# Tuning an antibody against an Actinomadura acyl carrier protein

The target, an acyl carrier protein from Actinomadura, whose residues appear without a prefix: MDGGQAHKLVAQAIERLTPDVDLGTLDDQADLRDELALDSIDFLVFVDMIGKQVGHLIQEYDYPVLTTVGGCVDYLQEQGSGSYVHTWS

The starting antibody Fv, with heavy (H:) and light (L:) chains each numbered sequentially: VH: QVQLQQSGAELVRAGSSVKMSCKASGYTGSLDVYNWVKQRPGQGLEWIGYIVTEDGEVSYNEKFKGKTTLTVDRSSSTAYMQLRSLTSEDAAVYFCARFSLTQAEGYVEYNPSWGQGTTLTVSS VL: DIQMTQTTSSLSASLGDRVTISCRASQDVKNRLNWYQQKPDGTVKLLIYYTDMLQSGVPSRFSGSGSGTDYSLTISNLEHEDIATYFCQQYLGKTYTFGGGTKLEIK

Computed backbone of the complex, before any changes:
């Protein structure tokens, strides 16, 4: 998927978990767990929400990169290219 | 899928300690939250505490501070709960629950799983 | 600590009925609210997480709703396998709390 679509999906998950946060003030490079005060369970649910929104494979060992908005967008762009299927399966 | 196997039933003398285990099998990751829950006969569920595998964070229900110690061994994928200074009030079924992401049909999903429970009987 | 109250401790209903189980928090839990089913044999499983998200493998006749301090679990088209005790649980912050449970029986 393109960066605009990826950013929108990340924003939707954030809004659901923290509806009172102004997304316009959130730095793409800020740590989501710290900025949004997400505990470990909140973060697990966040990753689940992202996976359900796109229907794409999110590997558990990859979720540490999902700690920033920018990291989430980059990850979703790579998964949406379809190259995942060709490179190692 | 992840399965949780809890250690067997315990009969323990009042005043002593017991250490129960909760072993995860199948896929395991770096971020798990193991919760422990007490249920006395005919009563509801009472939260004891959690331990996070990523950084070792623990949190206890105030009622169980000093009574309970939670630990985890990542190399064996096993969570432990120690109860000390046992009394008749500690006789209960104890559940562990692993809050984690698991692999399901080509994607990772949030899938907390519960162990079968460990029955603790306390003798005088 | 946040107290969770399920005012109905026991509920009788008929097969095919629609039932609603209520859960009230002593303060806003910001949708950090799960529902669990405990079968008569003692086994426990998650039904609903984060207020209204259906756990994989749970029939779609289960649904959750609510916000703030008031939350509900709805079971449509009640089946015999739904005989169980249902617990709500909040997980806002670092201290979690269960409701007292609602036992569902089929008459």
């Amino acid at each position: 998927m393109d960066g605009g679509q990826a950013h929108k999906l990340v924003a939707q998950a954030i809004e659901r978990l923290t509806p009172d946060v102004d997304l316009g003030t959130l730095d793409d490079q800020a740590d989501l767990r710290d900025e949004l005060a997400l505990d470990s369970i909140d973060f697990l649910v966040f990753v689940d929400m992202i996976g359900k929104q796109v229907g794409h494979l999110i590997q558990e060992y990859d979720y540490p990169v999902l700690t920033t908005v920018g990291g989430c967008v980059d990850y979703l762009q790579e998964q949406g290219s379809g190259s995942y299927v060709h490179t190692w399966s | 899928q992840v399965q949780l196997q809890q250690s067997g039933a315990e009969l323990v003398r009042a005043g002593s300690s017991v250490k129960m285990s909760c072993k995860a099998s199948g896929y395991t990751g770096s971020l798990d939250v193991y919760n422990w829950v007490k249920q006395r006969p005919g009563q509801g569920l009472e939260w004891i505490g959690y331990i996070v595998t990523e950084d070792g964070e623990v949190s206890y229900n105030e009622k169980f501070k000093g009574k309970t110690t939670l630990t985890v061994d990542r190399s064996s994928s096993t969570a432990y709960m120690q109860l000390r200074s046992l009394t008749s009030e500690d006789a209960a079924v104890y559940f562990c629950a692993r809050f984690s992401l698991t692999q399901a049909e080509g994607y990772v999903e949030y899938n907390p799983s519960w162990g079968q429970g460990t029955t603790l009987t306390v003798s005088s | 600590d946040i107290q969770m109250t399920q005012t109905t401790s026991s509920l009788s209903a008929s097969l095919g009925d629609r039932v609603t189980i209520s859960c009230r928090a002593s303060q806003d839990v910001k949708n950090r609210l799960n529902w669990y089913q405990q079968k008569p044999d003692g086994t426990v499983k998650l039904l609903i997480y984060y207020t209204d998200m259906l756990q994989s493998g749970v029939p779609s006749r289960f649904s959750g709703s609510g916000s703030g301090t008031d939350y509900s679990l709805t079971i449509s088209n009640l089946e015999h396998e739904d005989i169980a005790t249902y617990f709500c649980q909040q997980y806002l912050g670092k201290t979690y709390t269960f409701g007292g449970g609602t036992k569902l029986e089929i008459k």

Every structure and binding effect here is a computed prediction, and none is an experimental measurement.

## 1. H:Tyr110

Swapping H:tyrosine 110 to phenylalanine leaves the prediction about level, so the starting design remains the parent. The ring still lies against Leu44, Val45 and Asp48, keeps its backbone hydrogen bond to Asp48, and now reaches Ile41. The hydroxyl appears dispensable.

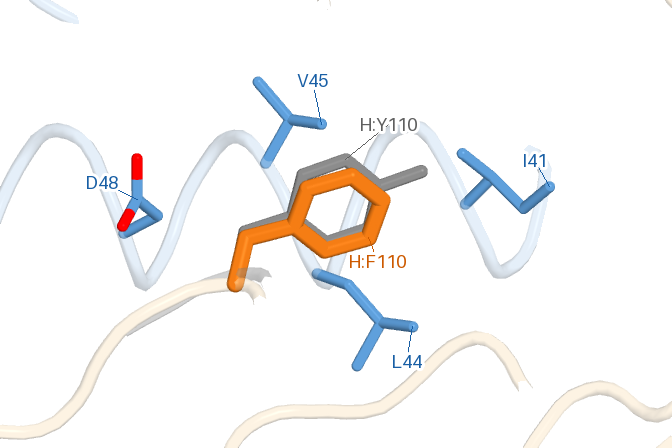
H:tyrosine 110 to phenylalanine beside Ile41, Leu44, Val45 and Asp48, with the old side chain gray, the new one orange and target residues blue. Each close-up shows one of several predicted models, with close polar atoms joined by dashes; the description keeps to bonds found in a majority of the models.

## 2. H:Leu101 and L:Gly93

Changing H:leucine 101 to tryptophan and L:glycine 93 to asparagine is expected to hurt badly. In the parent, H:Leu101 nestles against Leu44, Val47 and Tyr63, while L:Gly93 grazes Asp39. The variant has no reliable placement on the target. Tryptophan may be too bulky, but either swap could be responsible.

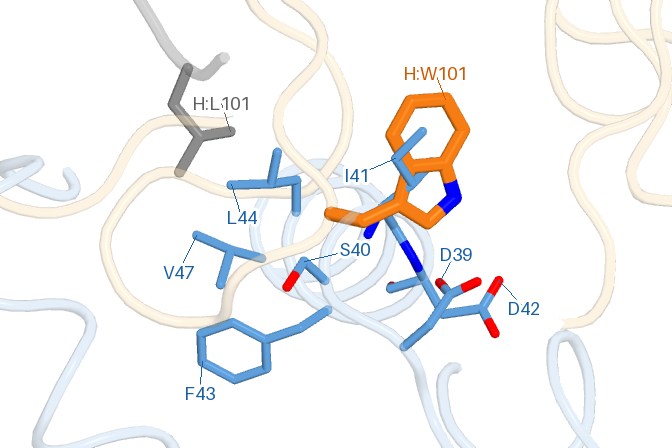
H:leucine 101 to tryptophan, laid onto the parent's pose near Phe43, Leu44 and Val47.

## 3. H:Tyr107

With H:tyrosine 107 to isoleucine, the prediction hardly moves and the parent stays. Tyrosine only brushes His56, Leu57 and Ile58. Isoleucine settles against His56, with no evident benefit.

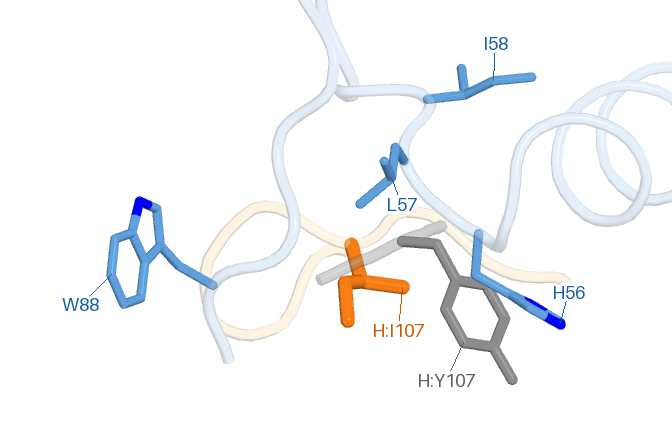
H:tyrosine 107 to isoleucine near His56, Leu57 and Ile58.

## 4. L:Tyr49 and L:Tyr91

Taking L:tyrosine 49 to aspartate and L:tyrosine 91 to proline puts the variant far behind in the prediction. The parent's L:Tyr49 covers Val45 and Asp48 and hydrogen-bonds to Asp48 and Lys52, while L:Tyr91 rests on Ile41. No dependable pose emerges without them. Aspartate could repel Asp48, and proline could distort its loop.

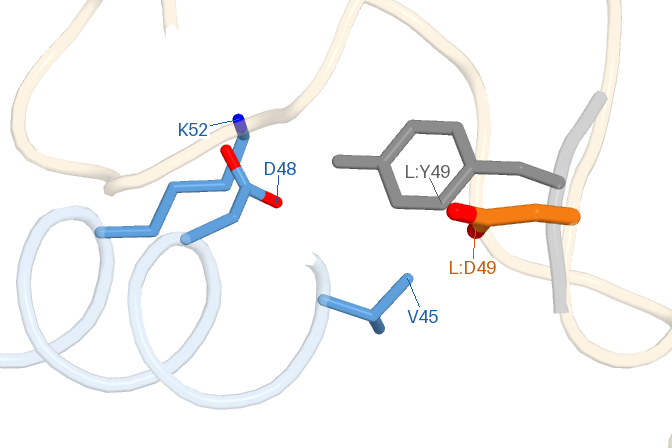
L:tyrosine 49 to aspartate, laid onto the parent's pose beside Val45, Asp48 and Lys52.

## 5. H:Leu101

On its own, H:leucine 101 to tyrosine is expected to hurt severely. The model can no longer place the antibody with confidence. Leucine's niche among Leu44, Val47 and Tyr63 seems to suit a compact, branched hydrocarbon better than a long ring with a polar tip.

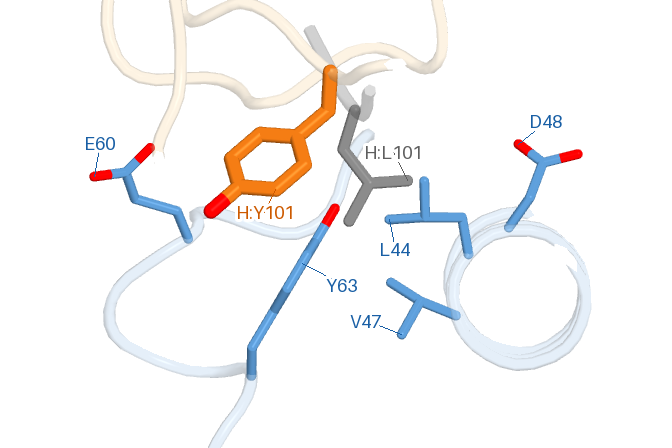
H:leucine 101 to tyrosine among Leu44, Val47 and Tyr63.

## 6. L:Tyr91

Replacing L:tyrosine 91 with arginine comes out ahead in the prediction, and this variant becomes the parent. Tyrosine offered only packing against Ile41. Arginine keeps that contact and adds salt bridges to Asp39 and Asp42. It is a plausible match for a hydrophobic residue flanked by acids, since it has a greasy stem and a positive tip.

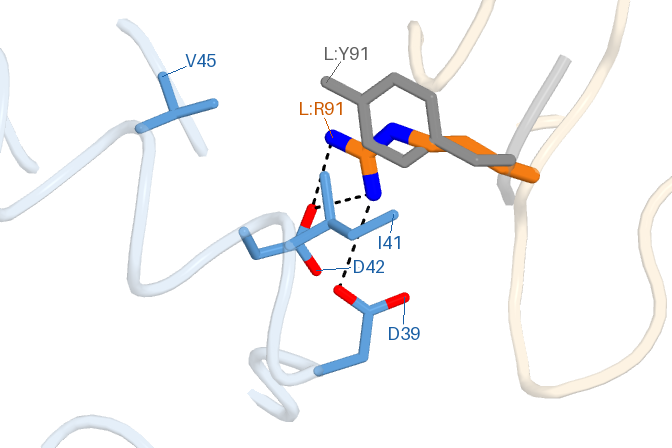
L:tyrosine 91 to arginine beside Asp39, Ile41 and Asp42.

## 7. H:Tyr107 and H:Val108

Together, H:tyrosine 107 to isoleucine and H:valine 108 to threonine are expected to help, and both carry forward. H:Ile107 packs against Gly55 and His56, which tyrosine only skimmed. H:Thr108 trades valine's contacts with Gly51 and Leu57 for packing on Ile58 and a hydrogen bond to its backbone. Elsewhere, H:Gln103 gains a hydrogen bond to Tyr63.

Threonine is close to valine in shape, but its hydroxyl can pair with exposed backbone. The isoleucine swap was neutral on an earlier parent, which hints that threonine matters, although it is never tested alone.

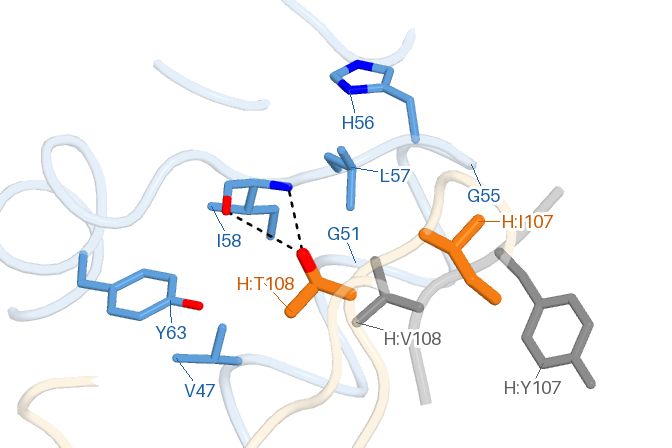
H:valine 108 to threonine and H:tyrosine 107 to isoleucine near Gly55, His56, Leu57 and Ile58.

## 8. H:Ser30, H:Leu101, L:Gly93 and L:Tyr96

This variant takes H:serine 30 to lysine, H:leucine 101 to histidine, L:glycine 93 to lysine and L:tyrosine 96 to valine. It comes out far behind in the prediction. H:His101 keeps leucine's neighbours and adds hydrogen bonds to Tyr63 and the Leu44 backbone, but burying a polar ring may be costly. H:Lys30 loses serine's side-chain hydrogen bond to Glu60, L:Lys93 finds no lasting partner, and L:Val96 gives up the contact with Ile41.

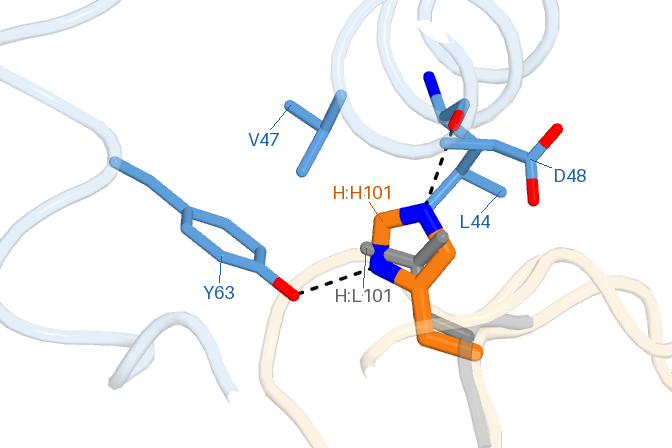
H:leucine 101 to histidine among Leu44, Val47, Asp48 and Tyr63.

## 9. H:Asn35 and H:Leu101

Pairing H:asparagine 35 to histidine with H:leucine 101 to arginine is expected to hurt greatly. H:Asn35 is only a marginal neighbour of Ile41, whereas H:Leu101 sits on a largely nonpolar patch. The variant yields no trustworthy pose, perhaps because that patch accommodates a long, charged side chain poorly.

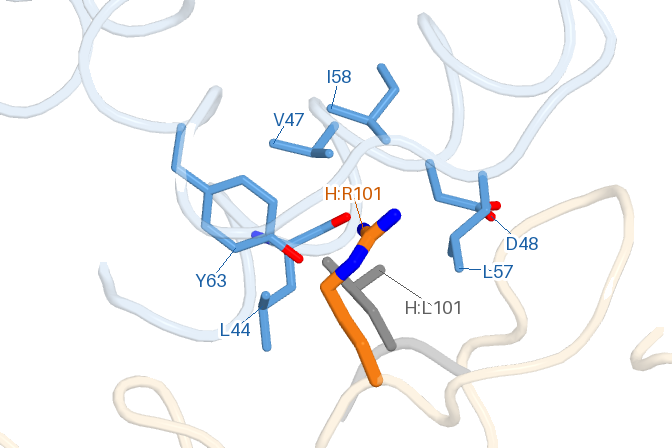
H:leucine 101 to arginine near Leu44, Val47, Asp48 and Tyr63.

## 10. H:Leu31, H:Val33, H:Val52 and H:Glu109

The swaps are H:leucine 31 to tyrosine, H:valine 33 to isoleucine, H:valine 52 to leucine and H:glutamate 109 to threonine. The set comes out ahead in the prediction and becomes the parent.

H:Tyr31 keeps Phe43 and Tyr63 as partners and exchanges Leu44 for Glu60. H:Ile33 extends from Ile41 to Ser40, and H:Leu52 stays on Ser40. H:Thr109, like the glutamate, scarcely meets Asp48, but removes a negative charge near it. Fuller packing and less repulsion are both plausible, and no single swap can take the credit.

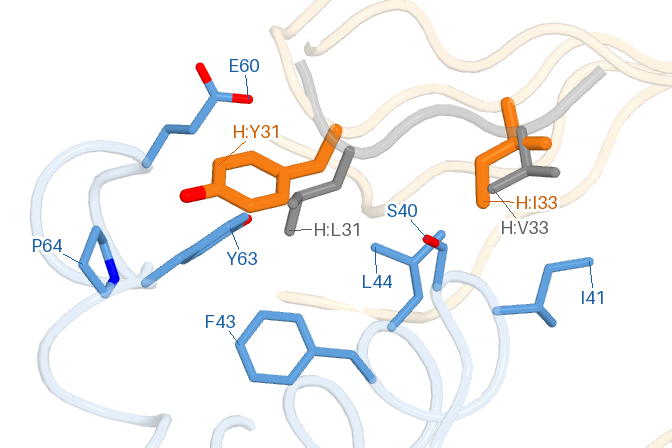
H:leucine 31 to tyrosine and H:valine 33 to isoleucine near Ser40, Ile41, Phe43, Glu60 and Tyr63.

## 11. H:Tyr31, H:Ala104, H:Gly106 and H:Thr109

Changing H:tyrosine 31 to valine, H:alanine 104 to isoleucine, H:glycine 106 to tyrosine and H:threonine 109 to lysine leaves the variant far behind in the prediction. Its placement is uncertain, so only the parent offers clues. Valine may be too short to span Phe43, Glu60 and Tyr63. A ring replacing H:Gly106 could disturb its backbone hydrogen bond with Leu57. The other positions make only glancing contact.

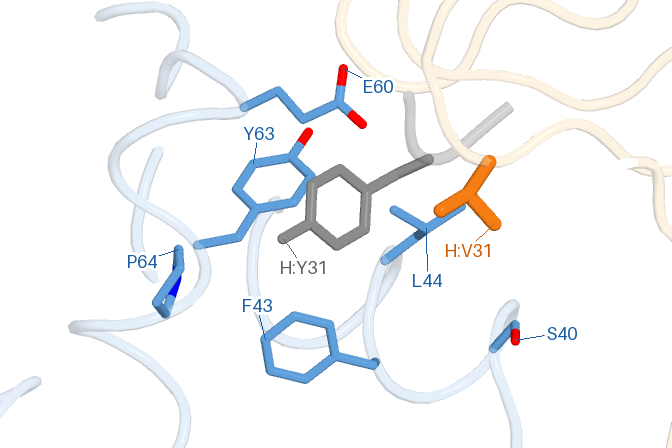
H:tyrosine 31 to valine near Phe43, Glu60 and Tyr63.

## 12. H:Gly29, H:Tyr110, L:Met53 and L:Tyr96

Combining H:glycine 29 to leucine, H:tyrosine 110 to tryptophan, L:methionine 53 to isoleucine and L:tyrosine 96 to histidine is expected to hurt substantially. H:Leu29 gains packing on Glu60 and Tyr63, and H:Trp110 keeps tyrosine's contacts. However, L:Ile53 loses Met49 while retaining Arg16, and L:His96 hardly reaches Ile41. These light-chain losses may outweigh the gain.

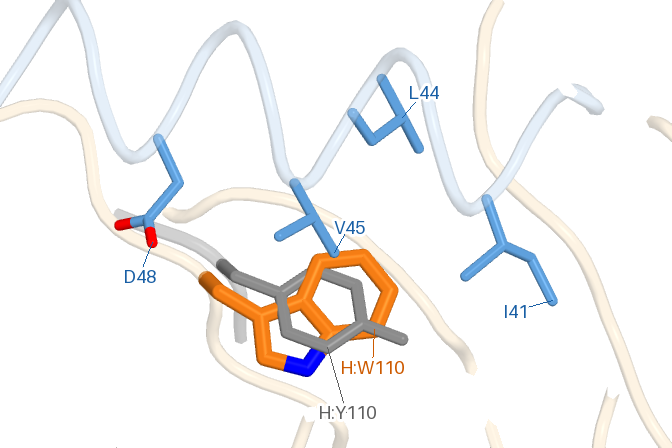
H:tyrosine 110 to tryptophan against Ile41, Leu44, Val45 and Asp48.

## 13. H:Tyr31 and H:Tyr110

With H:tyrosine 31 to lysine and H:tyrosine 110 to arginine, the variant falls far behind in the prediction. H:Lys31 has no stable contact. H:Arg110 forms a salt bridge with Asp48 and a hydrogen bond to Tyr63, but leaves Ile41 and Val45. The whole antibody shifts, and H:Phe99 also loses Ile41. The new charge pairing apparently cannot replace the lost aromatic packing.

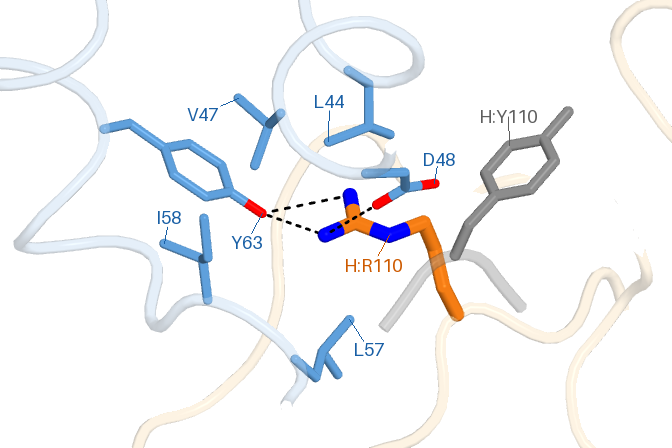
H:tyrosine 110 to arginine near Leu44, Asp48, Leu57 and Tyr63, with the parent laid onto the new pose.

## 14. H:Ile107 and H:Thr108

Swapping H:isoleucine 107 to valine and H:threonine 108 to asparagine comes out behind in the prediction. H:Val107 adds Lys52 and His56 to its Gly55 contact. H:Asn108 keeps the bond to the Ile58 backbone and adds hydrogen bonds to Lys52 and Tyr63, while H:Gln103 loses its own to Tyr63. The contacts do not readily explain the setback.

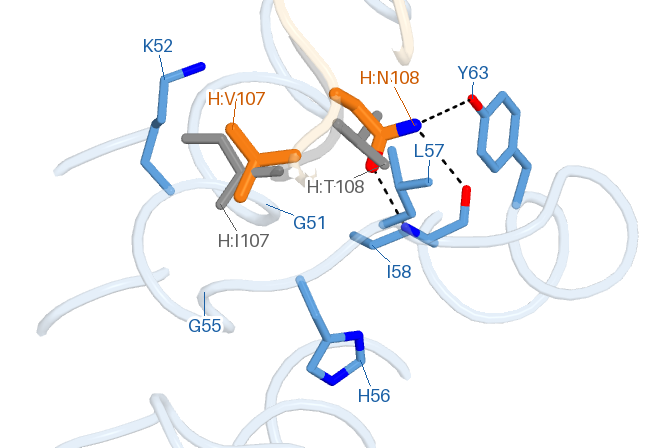
H:threonine 108 to asparagine and H:isoleucine 107 to valine near Lys52, Gly55, His56, Ile58 and Tyr63.

## 15. H:Leu101, H:Gly106, H:Ile107 and H:Tyr110

Here H:leucine 101 to lysine joins H:glycine 106 to tyrosine, H:isoleucine 107 to glutamate and H:tyrosine 110 to phenylalanine. The combination is expected to hurt heavily. H:Lys101 retains only Tyr63, the backbone bond from position 106 to Leu57 disappears, and H:Glu107 leaves Gly55. H:Phe110 loses Val45 and Asp48. Since phenylalanine alone was tolerated earlier, the other swaps probably loosen the loop.

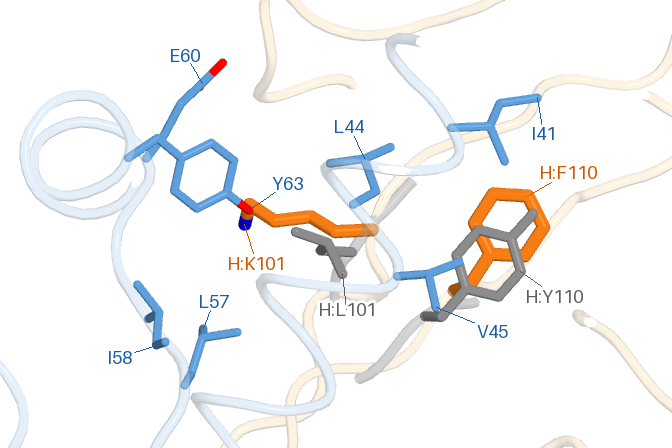
H:leucine 101 to lysine and H:tyrosine 110 to phenylalanine near Ile41, Leu44, Val45 and Tyr63.

## 16. H:Gly29

Changing H:glycine 29 to serine makes no real difference to the prediction, and the parent stands. Serine hydrogen-bonds to Glu60, which glycine only grazed, and H:Ser30 gains a bond there too, while H:Gln103 loses its bond to Tyr63. Such bonds may do little more than replace those made with water.

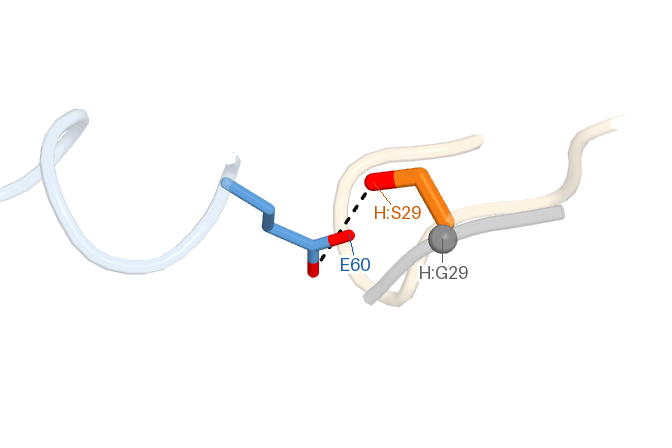
H:glycine 29 to serine beside Glu60.

## 17. H:Tyr27, H:Phe99, H:Leu101 and L:Asp52

The variant with H:tyrosine 27 to arginine, H:phenylalanine 99 to leucine, H:leucine 101 to glutamate and L:aspartate 52 to glutamate ends up far behind in the prediction. No convincing pose is found. In the parent, H:Tyr27 has no steady partner, H:Phe99 presses on Ile41, and L:Asp52 forms a salt bridge with Arg16. H:Glu101 is a likely suspect, since it would bring negative charge onto a nonpolar patch beside Asp48.

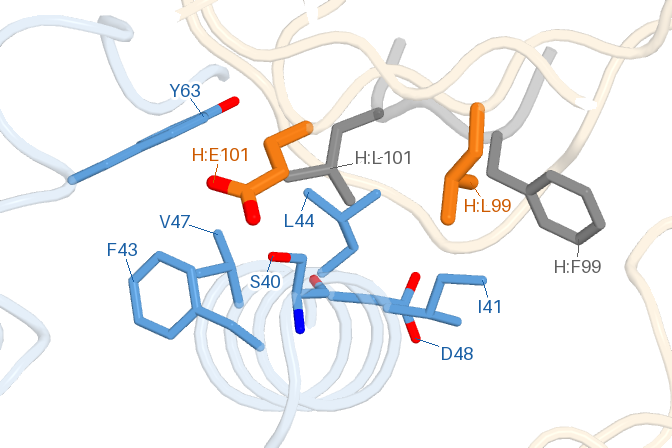
H:leucine 101 to glutamate and H:phenylalanine 99 to leucine, laid onto the parent's pose near Ile41, Leu44, Val47 and Asp48.

## 18. H:Ser30, H:Leu52, H:Gly106 and L:Arg91

Changing H:serine 30 to isoleucine, H:leucine 52 to tryptophan, H:glycine 106 to leucine and L:arginine 91 to threonine is expected to hurt a great deal. The backbone bonds to Glu60 and Leu57 survive, and H:Trp52 reaches beyond Ser40 to Leu44. L:Thr91 still touches Ile41 but loses the salt bridges to Asp39 and Asp42. That loss is a likely contributor, given the gain when arginine arrived alone.

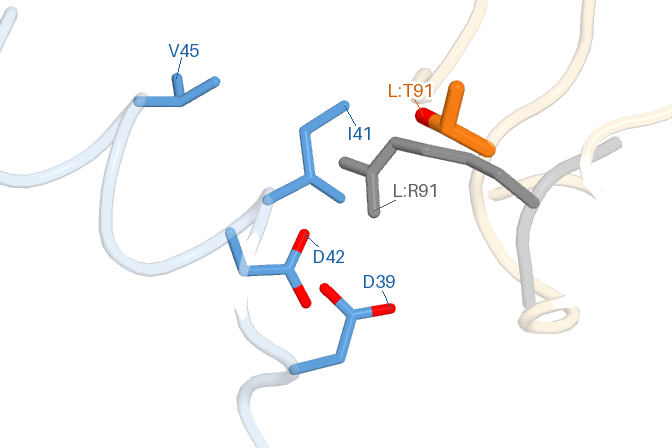
L:arginine 91 to threonine beside Asp39, Ile41 and Asp42.

## What this target wants

The best design is variant 10, which carries the swaps from variants 6, 7 and 10. It comes out far ahead of the start in the prediction, with a confidently modelled interface.

Its sequence: VH: QVQLQQSGAELVRAGSSVKMSCKASGYTGSYDIYNWVKQRPGQGLEWIGYILTEDGEVSYNEKFKGKTTLTVDRSSSTAYMQLRSLTSEDAAVYFCARFSLTQAEGITTYNPSWGQGTTLTVSS VL: DIQMTQTTSSLSASLGDRVTISCRASQDVKNRLNWYQQKPDGTVKLLIYYTDMLQSGVPSRFSGSGSGTDYSLTISNLEHEDIATYFCQQRLGKTYTFGGGTKLEIK

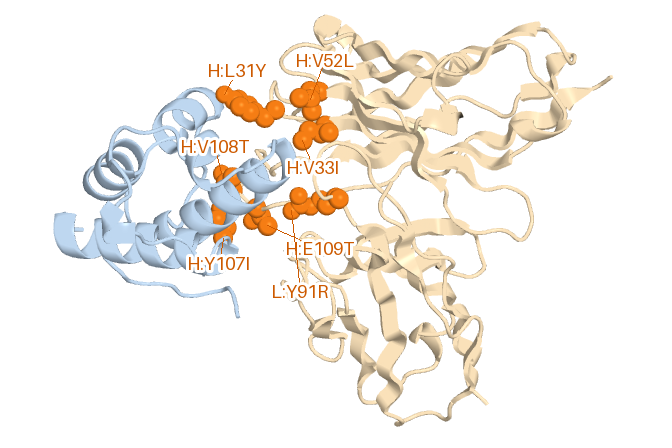
The whole final complex, with the target pale blue, the antibody pale orange and side chains that differ from the start as orange spheres.

The predictions favor hydrophobic cover for the helical face running from Ile41 to Val47. H:Leu101 sits against Leu44, Val47 and Tyr63, and H:110 is served by either tyrosine or phenylalanine. H:Ile33, H:Phe99 and L:Tyr96 surround Ile41, while H:Tyr31 spans Phe43 and Tyr63.

Around that core, they favor well-matched charges and hydrogen bonds. The clearest case is L:Arg91 facing Asp39 and Asp42, with L:Arg32 also pairing with Asp42 and L:Asp52 with Arg16. H:Gly106 and the small hydroxyl side chain of H:Thr108 engage the backbone of Leu57 and Ile58.

The predictions argue most consistently against bulky, polar or charged replacements for H:Leu101, although only tyrosine is tested alone. They also disfavor variants that remove the rings at H:31 or H:110, replace L:Tyr96, or drop the charge at L:91. Extra hydrogen bonds alone are a poor reason to keep a swap, especially when hydrophobic packing is lost in exchange.